# Shaping a nanobody against a hemin receptor

The starting design is a nanobody that sits against a largely helical face of a hemin receptor from Azospirillaceae. Nothing here is measured in a lab: the structures and the effect of every replacement are computed predictions.

Target sequence, possibly a single domain: MMSPKNIEMVTVSFGRLALSKAKVADDFYNRLFEIDPSLRKLFKSDMKAQGEKLMMTMSIAVSNLKNPNAIRNTVVNLGKRHVTYGVTKKDYQTVAQALLFAIEKNLGDAFTPEIKTAWVEMYTVVAGMMQEAA

Starting nanobody: QVQLVESGGGVVQPGRSLRLSCAASGFTSGFYMMGWYRQAPGKQRELVASIYDIVNYTNYADSVKGRFTISRDNSKNTMYLQMNSLKPEDTAVYYCAKAPSAYSGDPLYWGQGTQVTVSS

Predicted structure:
Amino acid sequence: MMSPKNIEMVTVSFGRLALSKAKVADDFYNRLFEIDPSLRKLFKSDMKAQGEKLMMTMSIAVSNLKNPNAIRNTVVNLGKRHVTYGVTKKDYQTVAQALLFAIEKNLGDAFTPEIKTAWVEMYTVVAGMMQEAA
Amino acid sequence: QVQLVESGGGVVQPGRSLRLSCAASGFTSGFYMMGWYRQAPGKQRELVASIYDIVNYTNYADSVKGRFTISRDNSKNTMYLQMNSLKPEDTAVYYCAKAPSAYSGDPLYWGQGTQVTVSS
């Protein structure tokens, strides 16, 4: 599904995002709760700890885009927990909007239409694996 | 099983419009990428437009930007390609395609195609 070109674009742009992990995570969560305040109930712990977990999860996913089977069980199990918490297809779409916002904000002029397409494709693959659990 | 059925092709004069439809059935739940491809005689199949359901995002080949619009009606599981200002160069068999939702390494699902001919 993901082309080698799109995998490389995600990998390189994530390397830049990783230089400002805390800001990326803050921008993501602030936007997420702006779009849908009801999602705040899904995040009970320290938001700094949640941001670190988000960025580590993204790092693992990006590092394994050439071998998606390496992370399939982890991603499917995460999807199963999301079903248990009542996470819906619309919630995944809200997450995608917040994620793309945070990426755009933190890449600035480097956020080209080609980079956007690559990230949309990446998140579609990951969200699709999570939905297998449903 | 997933089935994709294209319709709406035909013979039209240059400058006119056509709307193609792709009815999808046998789908599973999940997110997917869908698109329109075309193949002209003697040429390789090329991507024309794609649409992603995780966000409201569409992508187009340079040759059709500003003239073609991809859209989808989720309630009918139908994808559309509105083709305006048609040129003889748009003559091709048009195929709808869907990426599998579960694994990125699987081949695309393809429809059987619908012929579009733009000629005077």

Numbering runs sequentially along each chain, without an antibody scheme. In the binder's CDR1 loop, Phe31 lies among target residues including Tyr92 and Gln131. In CDR2, Tyr52, Ile54, Val55 and Tyr57 cover a mostly hydrophobic patch around target Ala96, Val120 and Tyr123, while binder Asp53 forms a salt bridge with target Lys89. CDR3 reaches the target's Met1 and Arg72.

## The base of CDR3 and the tip of CDR2

What does a branched side chain do in Ala99Val?

Prediction: Affinity is expected to stay about the same. Alanine has no steady target contact, and valine only grazes target Met1. Other CDR3 contacts shift without a net benefit, so the starting design remains the running best.

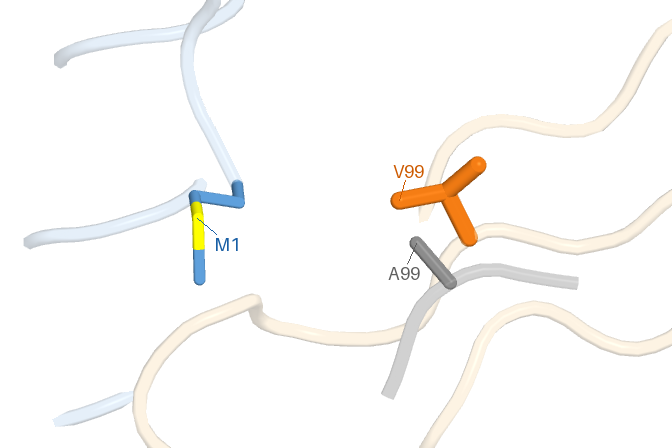
Ala99Val beside target Met1, with the old side chain gray, the new one orange and the target blue. Here and below, any dashes link polar atoms that lie close in one sampled model; the description keeps to bonds found in a majority of the models.

How does Val55Glu fare?

Prediction: This mutant is far less likely to bind, by the model. Valine rests against target Ala96, Leu100 and Val120, whereas the glutamate mutant cannot be placed reliably. Burying a charge among those nonpolar side chains is probably costly.

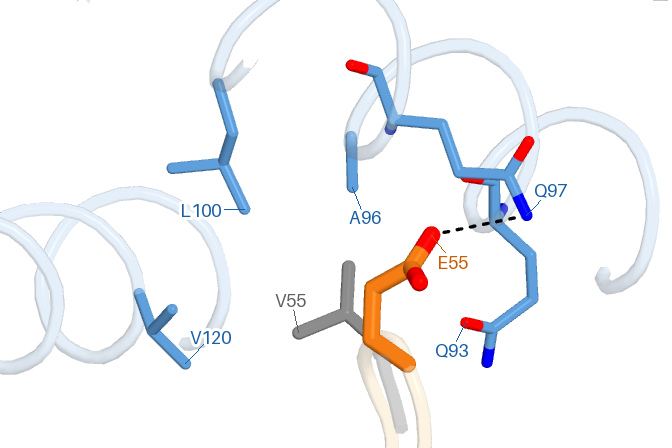
Val55Glu with target Ala96, Leu100 and Val120.

And Val55Leu?

Prediction: Leucine is expected to enhance affinity, and this mutant becomes the running best. Residue 55 keeps target Ala96, trades Leu100 and Val120 for Gln97, and hydrogen-bonds through its backbone to target Gln93. The longer hydrophobic side chain seems to suit this helix, even though binder Asp53 loses its salt bridge.

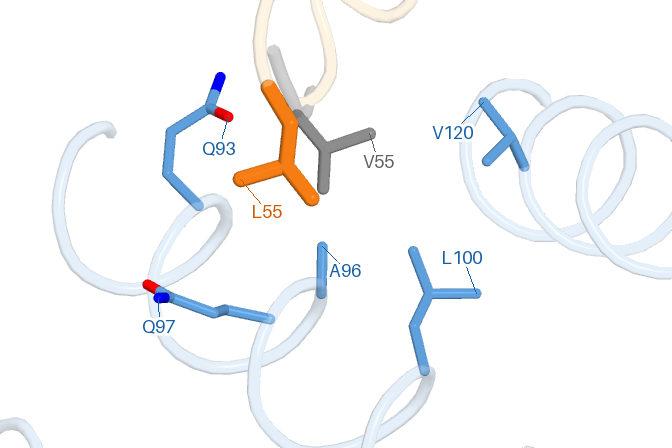
Val55Leu with target Gln93, Ala96 and Gln97.

## Aromatic rings across the loops

Does Ser104Phe change the picture?

Prediction: It comes out about level and is not kept. Serine's hydrogen bonds to target Met1 give way to ring contacts with target Pro68 and Val125, apparently an even trade.

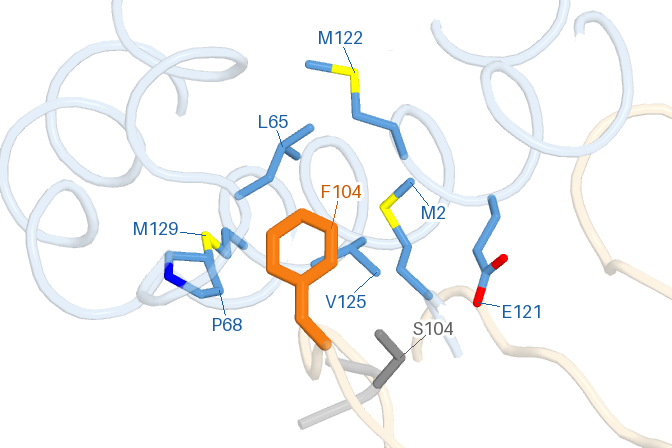
Ser104Phe with target Met2, Pro68 and Val125.

What happens when Tyr52Ser removes a ring?

Prediction: Modelled affinity hardly moves, and tyrosine stays. The ring lies against target Val120, Glu121 and Thr124, while serine hydrogen-bonds to Thr124. Binder Met33 picks up target Glu121 and Thr124, which may compensate.

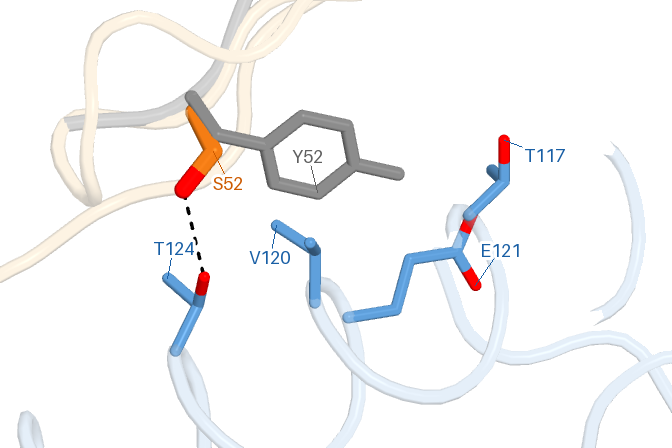
Tyr52Ser with target Val120, Glu121 and Thr124.

What about Phe31Asn in CDR1?

Prediction: The mutant is about as likely to bind, by the model, so phenylalanine stays. Its contacts with target Tyr92, Ala127, Gly128 and Gln131 vanish, and asparagine finds no steady partner. Binder Tyr32 reaches target Gly128, but that hardly explains why the loss costs so little.

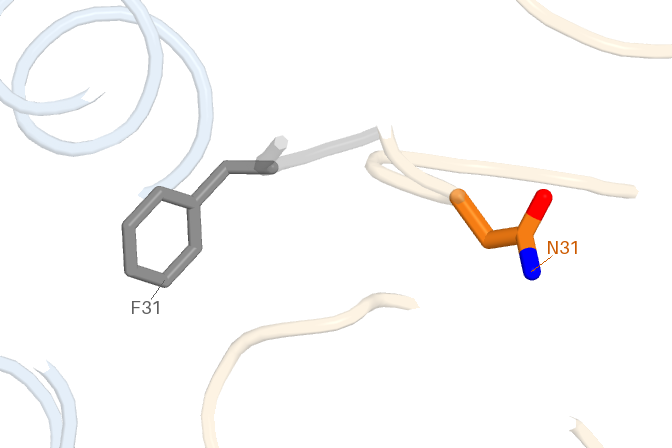
Phe31Asn, with the old binder laid onto the new pose.

How does position 55 respond to Leu55Tyr?

Prediction: Tyrosine is expected to reduce affinity sharply. Leucine's fit against target Ala96 and Gln97 gives way to a complex too uncertain to interpret. The rigid ring may be too large for the site.

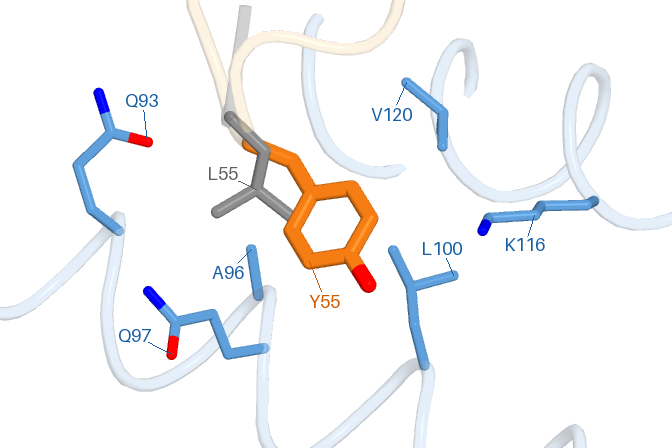
Leu55Tyr with target Gln93, Ala96, Gln97 and Leu100.

## CDR3's flanks and the CDR1 patch

What comes of Pro100Arg?

Prediction: It comes out ahead and joins Leu55 in the running best. Neither residue touches the target steadily. Elsewhere, binder Gly30 regains a backbone hydrogen bond to target Lys89 and binder Ile54 meets target Val120, while binder Ser104 loses its packing against target Met1. The benefit looks indirect, perhaps from releasing proline's constraint on the loop.

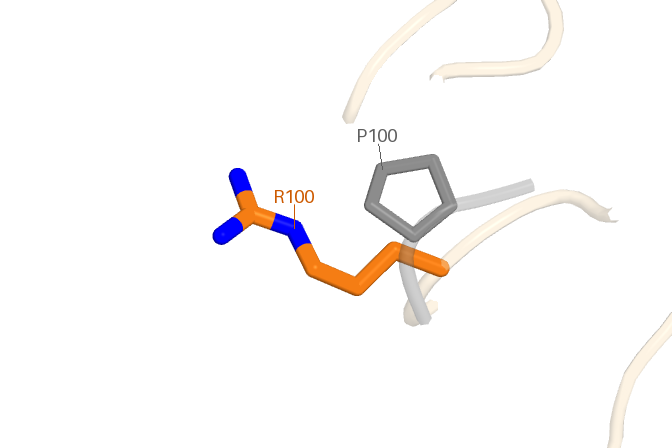
Pro100Arg, with no target residue close enough to draw.

On this background, what does Phe31Ser do?

Prediction: Binding becomes less likely, by the model. Serine touches target Thr124 and hydrogen-bonds to Gln131, but gives up the ring's contacts with target Lys89, Tyr92 and Ala127. Binder Ile54 also leaves target Val120. Since asparagine is tolerated on the earlier background, ring loss alone may not be the cause.

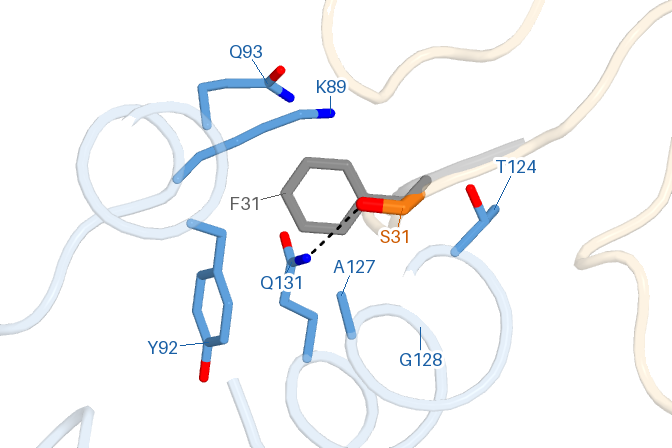
Phe31Ser with target Tyr92, Thr124 and Gln131.

Does removing a charge with Asp106Leu matter?

Prediction: Expected affinity is essentially unchanged, and aspartate stays. It only brushes target Met1, and leucine makes no lasting contact, suggesting a peripheral position.

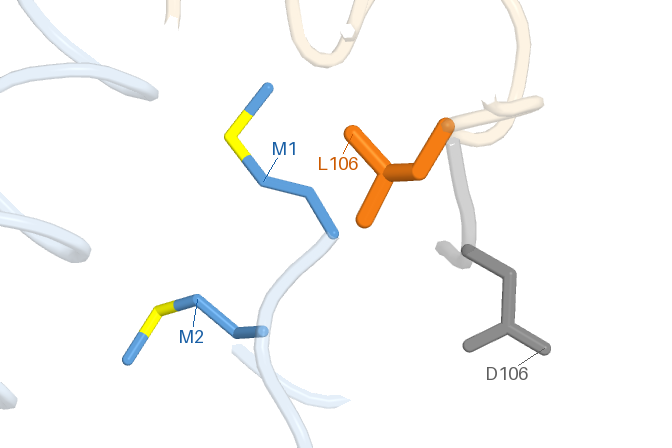
Asp106Leu near target Met1 and Met2, with the old binder laid onto the new pose.

What if Phe31Arg adds a charge?

Prediction: The mutant falls behind the running best. Where phenylalanine nestles among target Lys89, Tyr92, Ala127 and Gln131, arginine merely skims Gln131. Binder Gly30 loses its hydrogen bond to target Lys89, whose positive charge may make it a poor neighbor for arginine.

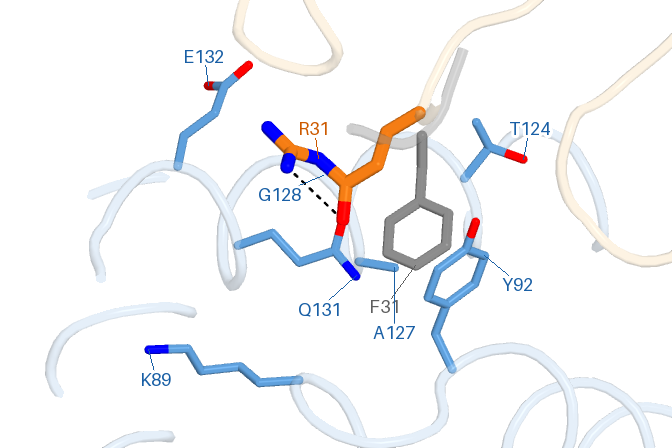
Phe31Arg with target Lys89, Tyr92 and Gln131.

## CDR2 along the target's Thr124 helix

How does Tyr52Arg turn out?

Prediction: A large drop in affinity is expected. Arginine forms a salt bridge with target Glu121 but abandons tyrosine's contacts with Val120 and Thr124, and CDR1 loses contacts too. The charge pair apparently cannot repay those losses.

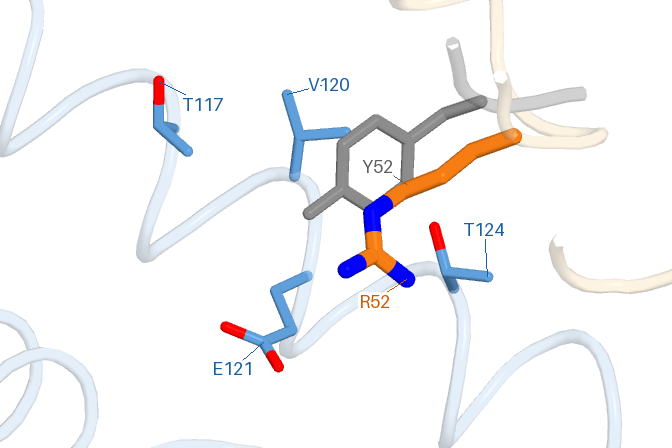
Tyr52Arg with target Val120, Glu121 and Thr124.

And the nonpolar Tyr52Leu?

Prediction: It comes out far behind. Leucine retains target Val120 and Glu121 but misses Thr124, and new CDR3 contacts do not rescue it. Tyrosine and serine both reach target Thr124, while arginine and leucine do not, so that contact may matter more than bulk.

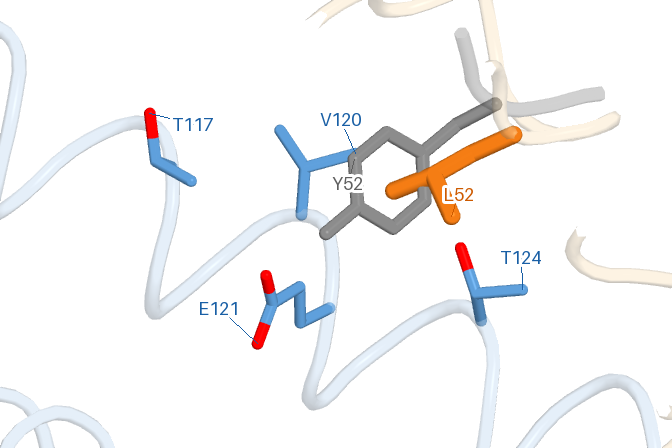
Tyr52Leu with target Val120, Glu121 and Thr124.

Further along the loop, what does Ile54Tyr bring?

Prediction: The model makes binding much less likely. Isoleucine fits against target Val120, Tyr123 and Thr124, but with tyrosine no trustworthy arrangement emerges. Crowding against the helix is a plausible cause.

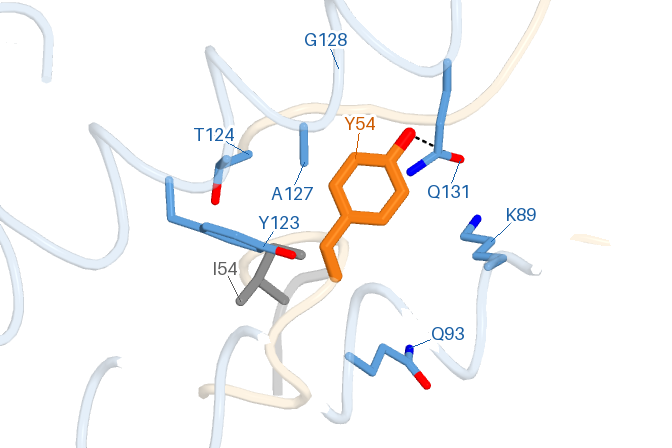
Ile54Tyr with target Tyr123, Thr124 and Ala127.

## Small side chains in CDR3 and CDR2

What follows when Ala102Gly removes a methyl group?

Prediction: Glycine is expected to enhance affinity and enters the running best. Alanine has only glancing contact with target Met1 and Val125, whereas glycine's backbone hydrogen-bonds to target Arg72. Extra backbone freedom may permit that bond, outweighing packing lost by binder Ile54 and Tyr103.

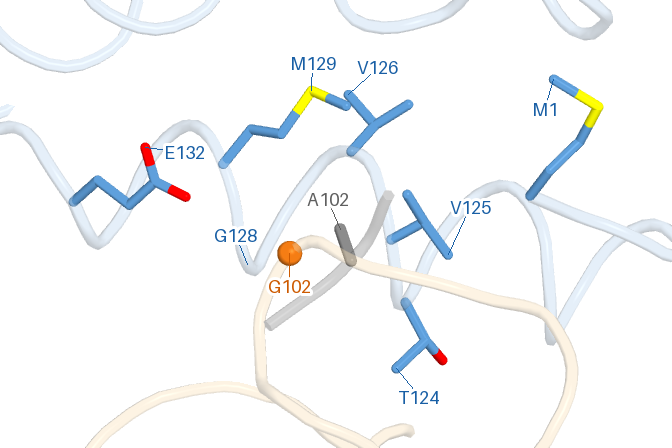
Ala102Gly with target Met1, Val125 and Met129.

How does trimming CDR2 with Leu55Ala play out?

Prediction: This replacement is expected to reduce affinity. Alanine touches target Val120 but loses leucine's contacts with Ala96 and Gln97 and the backbone hydrogen bond to Gln93. It is probably too short to fill the site.

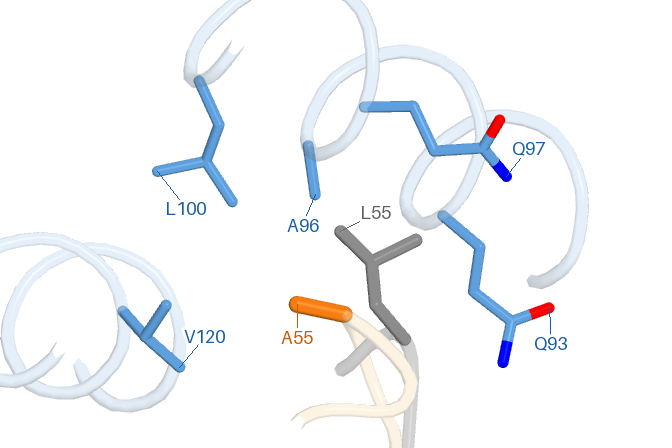
Leu55Ala with target Gln93, Ala96, Gln97 and Val120.

Where does Gly102Ser land?

Prediction: It comes out behind, so glycine stays. Serine leans on target Met1 instead of bonding to target Arg72, and binder Tyr103 moves from Arg72 to target Pro68 and Val125. As with alanine, even a small side chain may steer the loop into a less favorable shape.

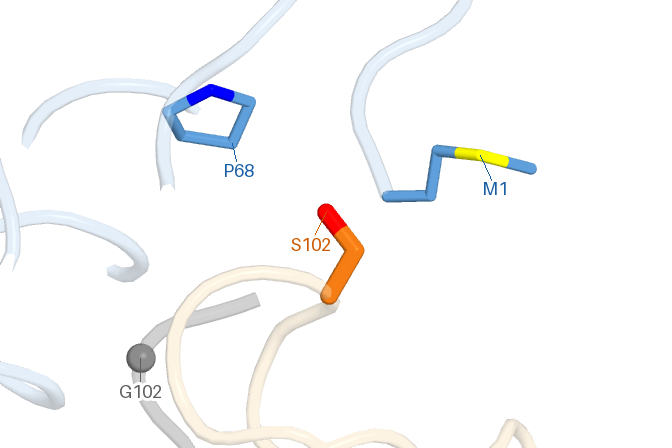
Gly102Ser near target Met1 and Pro68, with the old binder laid onto the new pose.

## The whole interface

The best design overall carries Val55Leu, Pro100Arg and Ala102Gly. It comes out far ahead of the start in the prediction, with a confidently modelled interface.

Final nanobody: QVQLVESGGGVVQPGRSLRLSCAASGFTSGFYMMGWYRQAPGKQRELVASIYDILNYTNYADSVKGRFTISRDNSKNTMYLQMNSLKPEDTAVYYCAKARSGYSGDPLYWGQGTQVTVSS

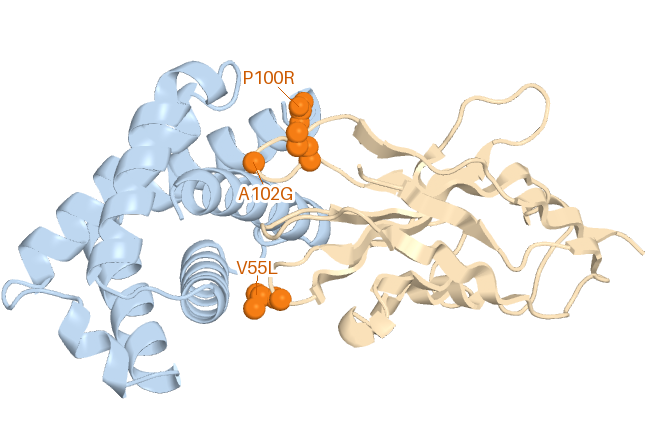
The final complex, with the target pale blue, the binder pale orange and side chains that differ from the start as orange spheres.

What does this target want? The predictions favor a close CDR2 fit across its helices. Binder position 55 does best with a medium-sized hydrophobic side chain: leucine beats valine and alanine, while glutamate and tyrosine fall far behind. Position 54 prefers isoleucine to tyrosine. Position 52 favors tyrosine or serine, both of which reach target Thr124, and strongly disfavors arginine and leucine. Binder Tyr57 also contacts target Lys116, Thr117 and Val120, though no mutant tests it.

In CDR1, the predictions favor keeping Phe31 and avoiding serine or arginine there, with asparagine tolerated on an earlier background. In CDR3, they favor glycine at 102, whose backbone reaches target Arg72, and arginine over proline at 100. Extra hydrophobic bulk at binder positions 99, 104 or 106 brings no predicted gain, suggesting that this loop's shape matters more than added nonpolar surface.